The binder covers a largely helical surface on a four-helix bundle protein from the Patescibacteria group. Nonpolar side chains lie among lysines and arginines there, and neighboring loops extend the site. The binder is a nanobody of 119 residues, with three variable loops (CDR1, CDR2 and CDR3) on a supporting framework. All structures here are computer models, and the effects on binding are predicted from them, not measured.

Target sequence: MQSFKELIVWQRAMELVREVYKASAKLPNTEMYGLTNQMRRCAVSIPSNIAEGRKRGTQRDFTQFLRIADGSAAELETQILLACDLYQVKEFERSKELLSEVQKMLGAIIRTFSLQAASYKLPARKKQHA

Starting nanobody: QLQLQESGPGLVKPSETLSLTCTVSGGSVSDRRAFWGWIRQPPGKGLEWIGHIYYNGSTLYEPSLENRVTISVDTSKNQFSLKLSSVTAADTAVYYCARVDYDSDFDHRGQGTLVTVSS

Predicted complex (target, then binder):
């Protein structure tokens, strides 16, 4: 119960990393230190931030790291779309499915924590939950 | 349509275990697109998230409660439950069960049930 390894969102993010590594290996070797490297770093960042947030021990810190993970997911989404546009590669379909699922899980968890935050709502700038 | 209903004792003695059940109708606790959770509101305070459970039995708990809380699911009865051990007066609250949808803009919750911890 205490380990981040039991979190479904972490497990699915790890699965996503594996798929990104497989799919990005199909990009041209000229991208090894360009787009391929960037995609792999963003993919690894997702489960890394989930794990770090879980270790911090407060719900507020956990939420902050989940938001960082969510940002990395959006960056990875952009990179996948770019790779597909530039090289017409088809190998990213499973990566896209897993990424969408991870993004939905992150959003749902953050929304759950924002319900508590909304109870102590600060004036201005707060997005509506639900 | 989806409905969630909390049930369980409204009075629990200090040091004992608070136990609640949420009965789900109009949906399934096995739905892979949702989490099933428990929230509470102590008197005069805001809502506090307790934890949630995924379709495969995996759980995520509020860190300050983690060592006292167990959430479980019974797929045969389409129910999920909360056990909170070693209760004190600080655990007095209105308890709600909830469904958190991946694809929805808002969460569904039950009507709530007051649980008082008192000698």
């Amino acid at each position: 119960m205490q380990s981040f390894k039991e979190l479904i969102v972490w497990q699915r993010a790890m699965e996503l990393v594996r798929e990104v590594y497989k799919a990005s290996a199909k990009l041209p070797n000229t991208e090894m230190y360009g787009l391929t490297n960037q995609m792999r770093r963003c993919a690894v960042s997702i489960p890394s931030n989930i794990a770090e947030g879980r270790k911090r021990g407060t719900q507020r810190d956990f939420t902050q790291f989940l938001r960082i993970a969510d940002g990395s997911a959006a960056e990875l989404e952009t990179q996948i779309l770019l790779a597909c546009d530039l090289y017409q590669v088809k190998e990213f379909e499973r990566s896209k499915e897993l990424l969408s699922e991870v993004q939905k899980m992150l959003g749902a968890i953050i929304r759950t924590f924002s319900l508590q935050a909304a109870s102590y709502k600060l004036p201005a700038r707060k997005k509506q939950h639900a | 349509q989806l409905q969630l209903q909390e049930s369980g004792p409204g009075l629990v003695k200090p040091s004992e275990t608070l136990s609640l059940t949420c009965t789900v109708s109009g949906g399934s606790v096995s739905d892979r697109r949702a989490f099933w959770g428990w929230i509470r509101q102590p008197p005069g305070k805001g809502l506090e998230w307790i934890g949630h459970i995924y379709y495969n039995g995996s759980t995520l708990y509020e860190p300050s409660l983690e060592n006292r809380v167990t959430i479980s699911v019974d797929t045969s009865k389409n129910q999920f439950s909360l056990k909170l051990s070693s209760v004190t007066a600080a655990d007095t609250a209105v308890y709600y069960c909830a469904r958190v949808d991946y694809d929805s803009d808002f969460d569904h919750r039950g009507q709530g049930t007051l649980v008082t911890v008192s000698s």

Every mutation is in the binder, and target residues are always identified as such. Each round begins from the best design so far.

## Round 1

What happens with Thr59Trp in CDR2 and Asp105Tyr in CDR3?

Result: Predicted affinity decreases. Thr59 only grazes target Leu7, and Asp105 only grazes target Arg111. With two bulky aromatics in their place, the binder cannot be placed reliably on the target, so its new contacts are unknown. The starting design stays.

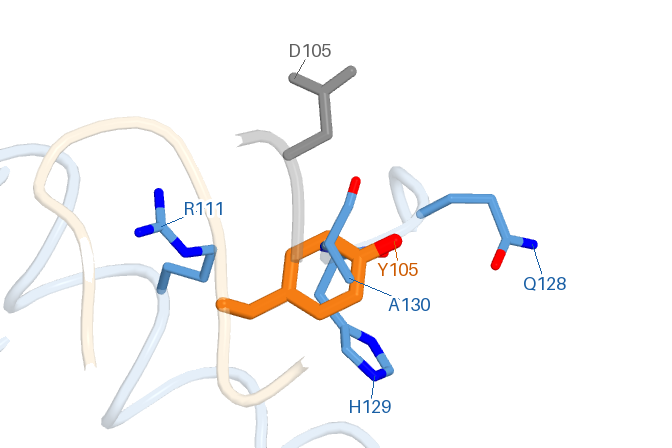
Asp105Tyr overlaid on the earlier pose, with the old side chain gray, the new one orange, and target Arg111, Gln128, His129 and Ala130 blue. The close-ups each come from a single predicted structure, whose polar contacts are dashed; the description keeps to bonds found in a majority of the models.

## Round 2

How does CDR3 respond to Ser104Val and Asp105Ala?

Result: The pair is predicted to weaken binding and is dropped. Ser104 hydrogen-bonds through its backbone to target Arg111, which Asp105 brushes. Valine retains that backbone group, but its branching may favor another loop shape. No dependable model of the complex emerges to test this idea.

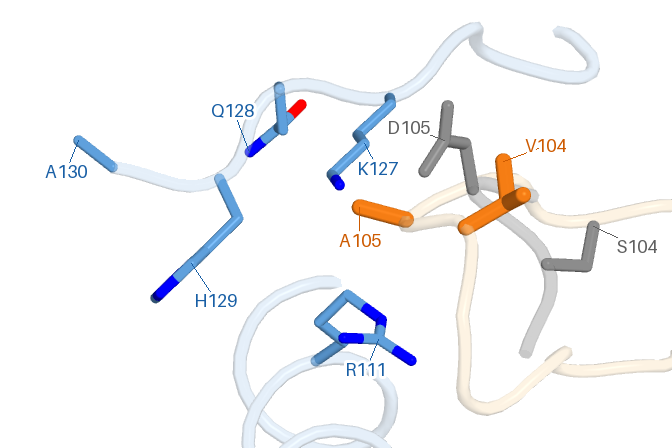
Ser104Val and Asp105Ala with target Arg111 and Lys127 through Ala130.

## Round 3

What follows from Tyr54Leu in CDR2 with Asp105Met in CDR3?

Result: This is a predicted loss, and neither is kept. Tyr54 rests against target Ile8, and leucine, though nonpolar, lacks its broad ring. Methionine removes a negative charge near target Arg111. Either could matter, but the variant's position on the target is uncertain.

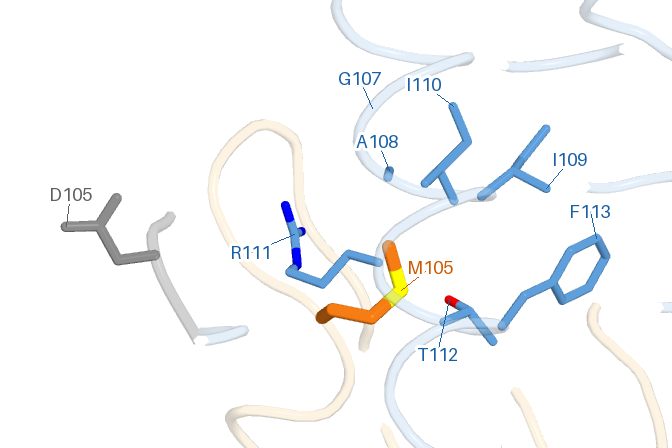
Asp105Met on the earlier pose, with target Gly107 through Phe113.

## Round 4

Do Tyr102Phe and Asp105Tyr, both in CDR3, alter predicted binding?

Result: They are expected to reduce affinity and are set aside. Tyr102 lies against target Lys104, Met105 and Ala108. Phenylalanine removes only its hydroxyl, while Tyr105 replaces a small acid with a large ring. No clear binding arrangement shows which matters more.

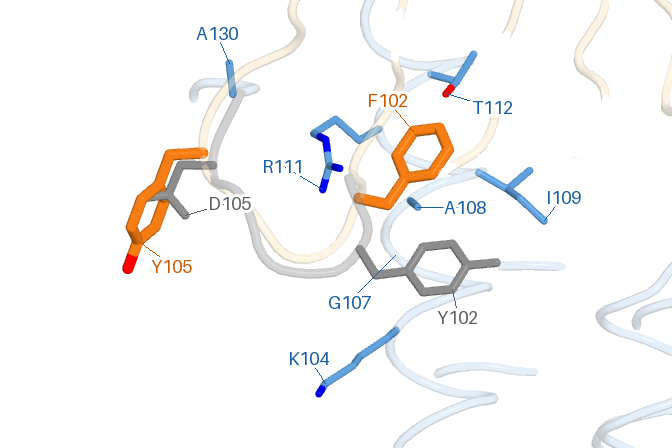
Tyr102Phe and Asp105Tyr on the earlier pose, with target residues including Lys104, Ala108 and Arg111.

## Round 5

What is the effect of Thr59Met in CDR2 and Asp103Leu in CDR3?

Result: The combination is predicted to be deleterious and is discarded. Thr59 has little contact to lose, but Asp103 forms a salt bridge with target Lys104, which leucine cannot do. Losing that charge pair is a plausible cause, although the new interface is unresolved.

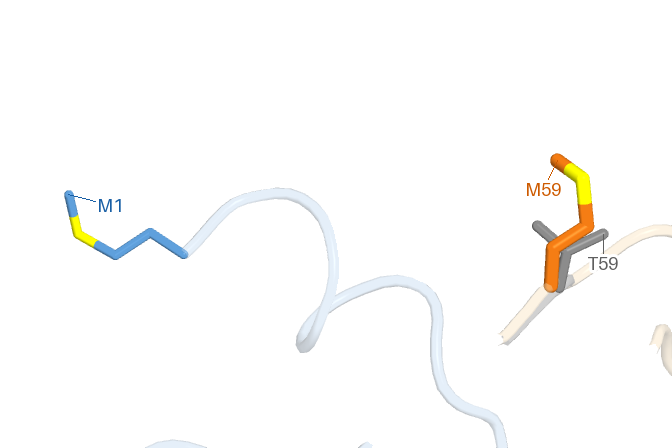
Thr59Met with target Met1.

## Round 6

How do Ser104Ile and Asp105Asn fare in CDR3?

Result: Predicted affinity falls, so the starting design remains. Isoleucine adds branched bulk where the backbone bonds to target Arg111, and asparagine keeps the neighboring aspartate's size without its charge. The variant docks ambiguously, so a disturbance around that arginine is only an inference.

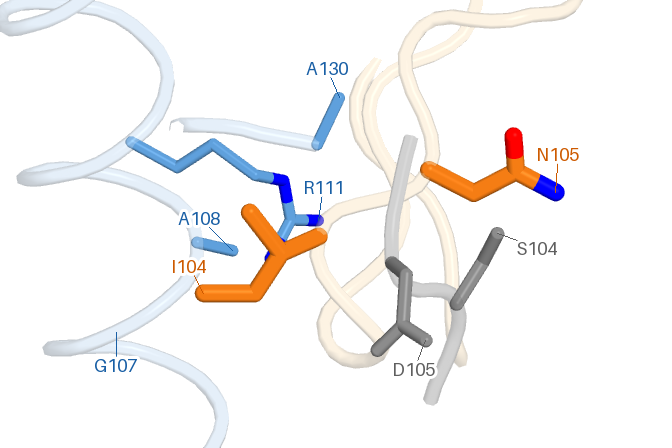
Ser104Ile and Asp105Asn on the earlier pose, with target Gly107, Ala108, Arg111 and Ala130.

## Round 7

What if CDR3 carries Tyr102Glu and Asp105Trp?

Result: Binding is predicted to weaken, and both are dropped. Glutamate could in principle pair with target Lys104, but it gives up the ring that covers target Met105 and Ala108. Tryptophan removes the acid near target Arg111. The new contacts cannot be assigned.

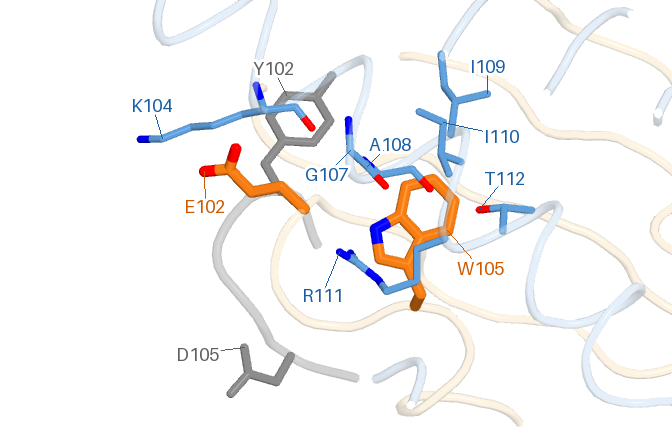
Tyr102Glu and Asp105Trp on the earlier pose, with target Lys104 and Gly107 through Thr112.

## Round 8

What comes of Leu60Gly in CDR2 with Phe106Tyr in CDR3?

Result: A predicted loss leaves the starting design in place. Leu60 sits against target Leu7 and Phe62, and Phe106 against target Ala130. Glycine deletes a nonpolar side chain and loosens the backbone, which may matter more than tyrosine's extra hydroxyl. The model is too uncertain to confirm this.

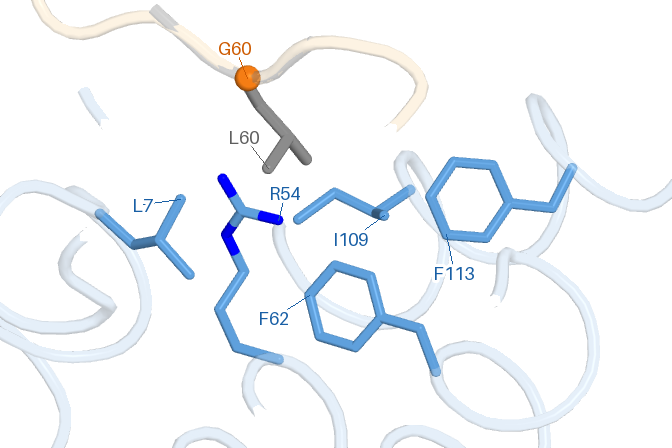
Leu60Gly on the earlier pose, with target Leu7, Arg54, Phe62, Ile109 and Phe113.

## Round 9

How does Leu60Val in CDR2 combine with Asp105Tyr in CDR3?

Result: The pair is expected to reduce affinity and is not retained. The shorter valine may fail to reach target Leu7 and Phe62, though no reliable complex is available to inspect. Asp105Tyr has now accompanied three predicted losses, so it could also be responsible.

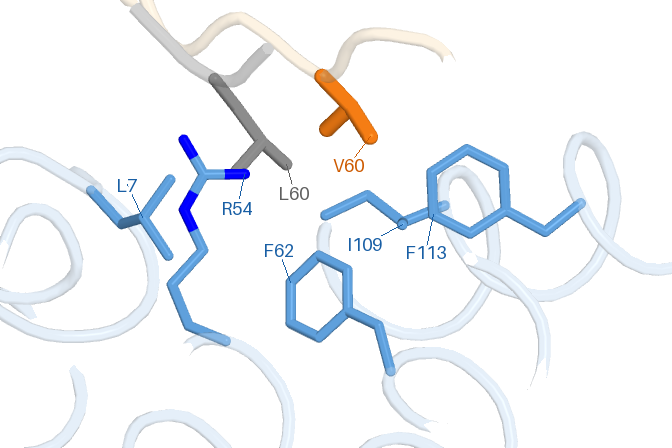
Leu60Val with target Leu7, Arg54, Phe62, Ile109 and Phe113.

## Round 10

What do Phe35Leu in CDR1 and Ser104Glu in CDR3 do?

Result: Predicted affinity decreases, and neither is adopted. Phe35 covers target Ala108 and Ile109, a nonpolar patch that leucine may fill less well. Glutamate adds length and charge where the backbone bonds to target Arg111. How this variant sits remains unclear.

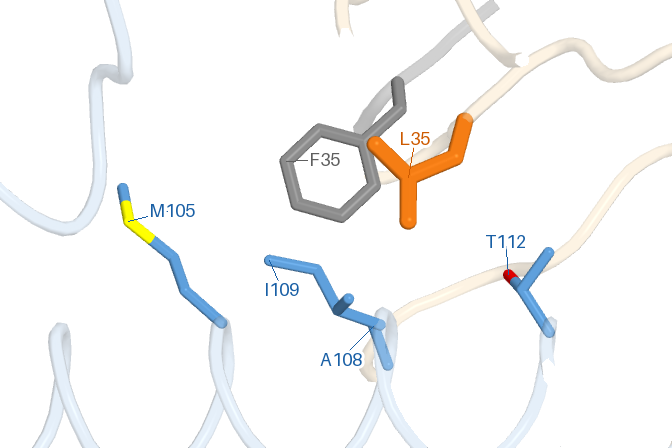
Phe35Leu with target Met105, Ala108, Ile109 and Thr112.

## Round 11

What happens with Thr59Tyr in CDR2 and Asp105Glu in CDR3?

Result: Predicted affinity increases, making this the best design so far. Where Thr59 only skimmed target Leu7, Tyr59 lies against target Gln2 and hydrogen-bonds to it through the binder's backbone. Glu105 preserves the negative charge and the marginal contact with target Arg111. Elsewhere, Glu66 loses its salt bridge to target Arg54.

The tyrosine's reach toward the start of the target chain is a plausible source of the gain, but the mutations are not tested separately. Both carry forward.

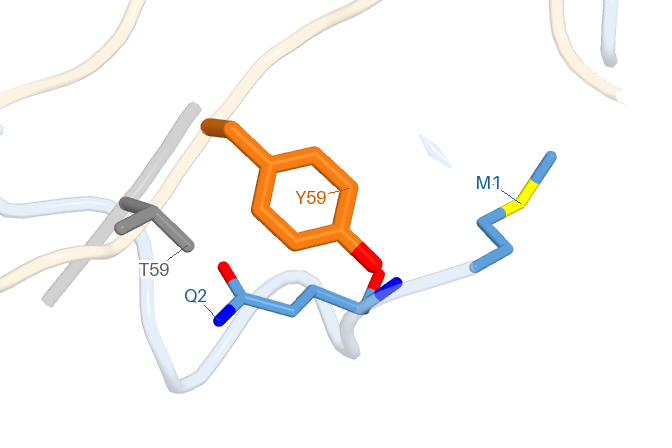
Thr59Tyr with target Met1 and Gln2.

## Round 12

How does the design respond to Tyr54Met in CDR2 and Asp103Pro in CDR3?

Result: The predicted loss is large, and both are rejected. Methionine replaces the ring beside target Ile8. Proline removes the charge that pairs with target Lys104 and restricts the backbone, possibly reshaping CDR3. The binder finds no well-defined placement.

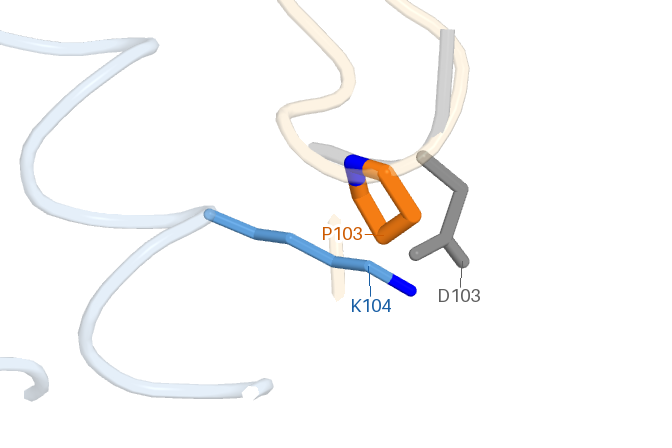
Asp103Pro on the earlier pose, with target Lys104.

## Round 13

What follows from Leu60Phe in CDR2 and Tyr102Lys in CDR3?

Result: They are predicted to weaken binding greatly and are discarded. Leu60 now nestles among target Leu7, Arg54, Phe62 and Phe113, where a ring may be too bulky. Lysine puts a charge where Tyr102 meets nonpolar target Met105 and Ala108. Without a trustworthy structure, both explanations remain tentative.

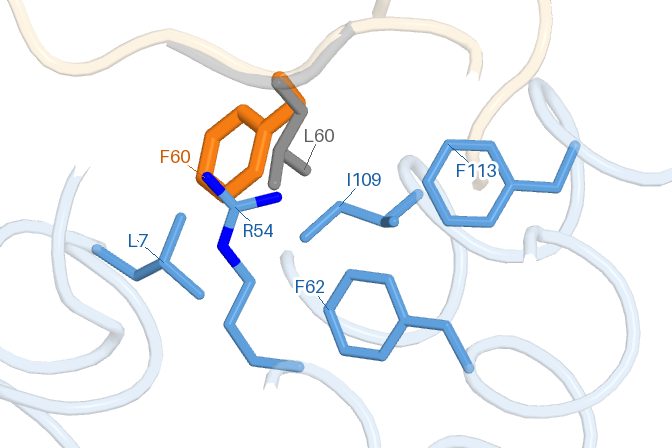
Leu60Phe on the earlier pose, with target Leu7, Arg54, Phe62, Ile109 and Phe113.

## Round 14

Do Phe35Trp in CDR1 and Ser104Thr in CDR3 change the prediction?

Result: Predicted affinity drops sharply, so neither is kept. Tryptophan may crowd target Ala108 and Ile109, where phenylalanine fits. Threonine adds a branch to Ser104, which now has only faint contact with target Arg111. Although both changes are chemically conservative, no convincing bound arrangement emerges.

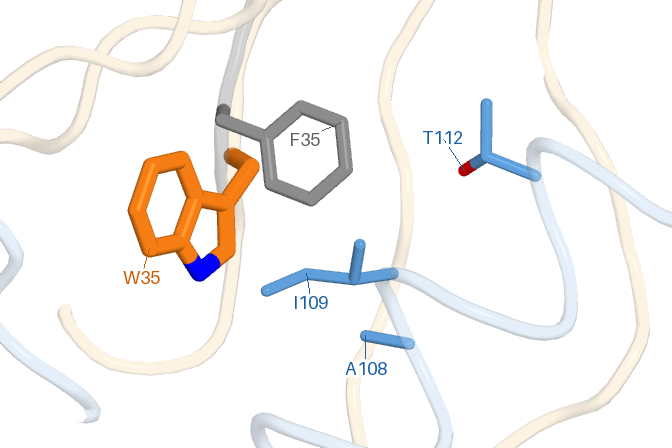
Phe35Trp with target Ala108, Ile109 and Thr112.

## Round 15

What is the effect of Tyr54Gln in CDR2 with Asp101Asn in CDR3?

Result: The pair is expected to enhance affinity, and both join the best design so far. Gln54 rests on target Ile8 as tyrosine did, and Asn101 keeps the backbone hydrogen bond to target Arg111. These local contacts do not explain the gain.

The binder does shift, however. Ile39 meets target Leu115, His52 hydrogen-bonds to target Thr112, and Glu66 regains its salt bridge with target Arg54, while Tyr102 leaves target Ala108. The benefit may come from this overall reseating.

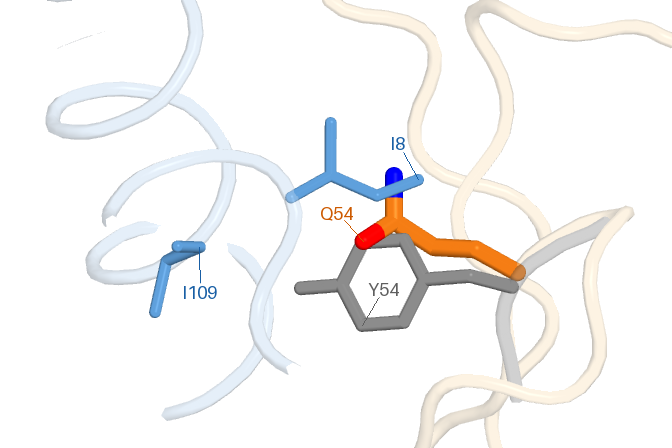
Tyr54Gln with target Ile8 and Ile109.

## Round 16

How do Phe106Asp and His108Phe fare in CDR3?

Result: They bring a large predicted gain, and both carry forward. Previously, Phe106 lay against target Pro123 and Arg125, and His108 against target Pro123. Both new residues contact target Lys121, with Asp106 forming a salt bridge. Lysine has a charged tip on a hydrocarbon stem, so an acid and a nonpolar ring plausibly suit it together.

In the framework, Arg109 gains a hydrogen bond from its backbone to that of target Lys121 and touches target Leu122, while Leu47 reaches target Ala117. These additions apparently outweigh the contacts lost between Trp49 and target Gln59, and from His52 and Val100 to target Thr112.

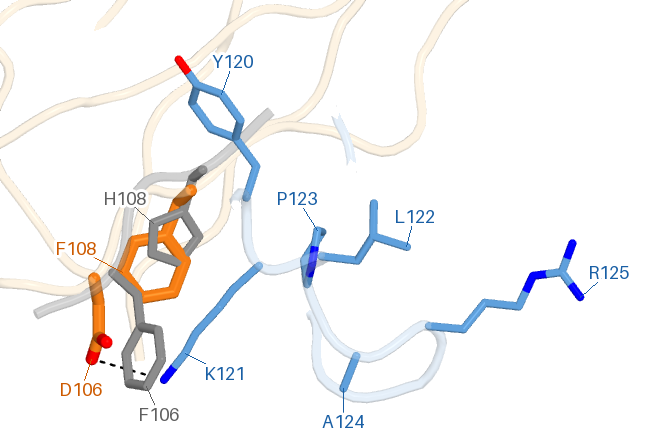
Phe106Asp and His108Phe with target Tyr120 through Arg125.

## Round 17

What if Tyr59Thr in CDR2 and Phe108His in CDR3 restore the original residues?

Result: The reversal is predicted to be deleterious, so Tyr59 and Phe108 stay. Thr59 hydrogen-bonds to target Gln2 but lacks the ring's packing, and His108 makes no lasting target contact. Asp106 no longer packs against target Lys121, and Leu47 leaves target Gln116 and Ala117, although Leu60 gains target Phe113. This suggests that Tyr59, Phe108 or both supply useful packing.

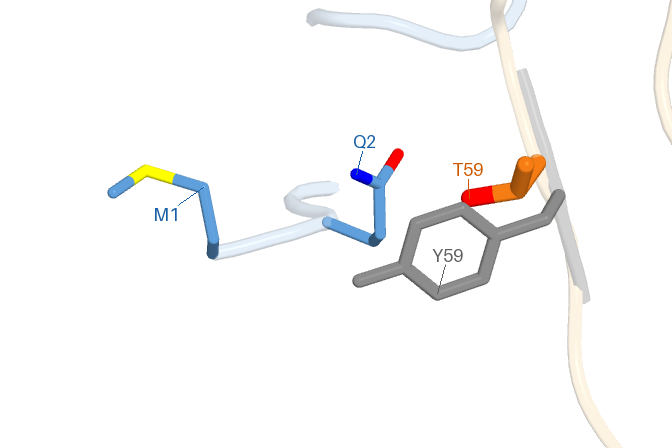
Tyr59Thr with target Met1 and Gln2.

## Round 18

What comes of Tyr55Leu in CDR2 with Phe108Asp in CDR3?

Result: Predicted affinity decreases steeply, and both are dropped. Tyr55 lay against target Ile8 and Phe108 against target Lys121, but neither replacement holds a steady contact. Leu47 also loses target Gln116 and Ala117, and Arg109 loses target Leu122. A second acid near the lysine seems a poor substitute for the ring, though Tyr55Leu may share the blame.

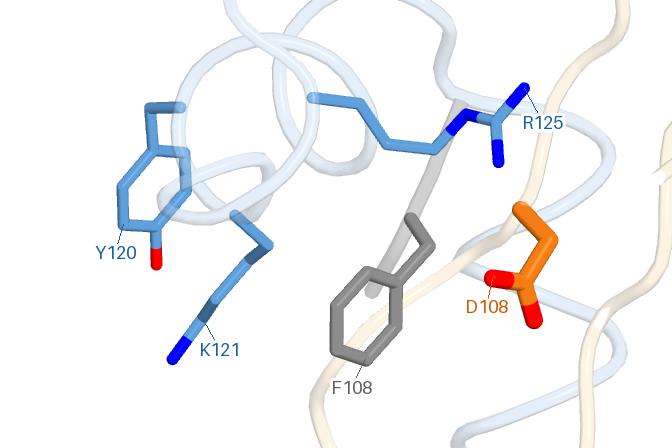
Phe108Asp with target Tyr120, Lys121 and Arg125.

## The overall best design

The design from round 16 is predicted to bind far more strongly than the starting nanobody. It carries Tyr54Gln, Thr59Tyr, Asp101Asn, Asp105Glu, Phe106Asp and His108Phe.

Final sequence: QLQLQESGPGLVKPSETLSLTCTVSGGSVSDRRAFWGWIRQPPGKGLEWIGHIQYNGSYLYEPSLENRVTISVDTSKNQFSLKLSSVTAADTAVYYCARVNYDSEDDFRGQGTLVTVSS

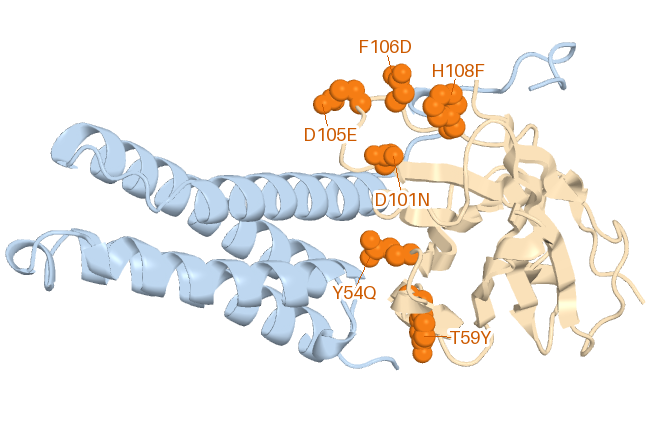
The whole final complex, with the target pale blue, the binder pale orange and side chains that differ from the start as orange spheres.

## What this target wants from a binder

The predictions favor nonpolar contacts of the appropriate size: Phe35 on target Ala108 and Ile109, Leu60 on target Leu7 and Phe62, and Tyr102 along target Lys104 and Met105. Framework Trp49, never varied, covers target Thr112 and Phe113. In CDR2, they favor Gln54 and Tyr55 beside target Ile8, and Tyr59 against target Gln2.

They also favor acids matched to particular positive charges: Asp103 with target Lys104, Asp107 with target Arg111, and Asp106 with target Lys121. That last pairing, together with the ring of Phe108, accompanies the largest predicted gain.

Because mutations always come in pairs, cautions about single positions are inferences. The predictions argue against shrinking or enlarging Phe35 and Leu60, replacing Tyr102 or the small Ser104, removing the acids at binder positions 103 and 105, and giving up the rings of Tyr55 and Phe108.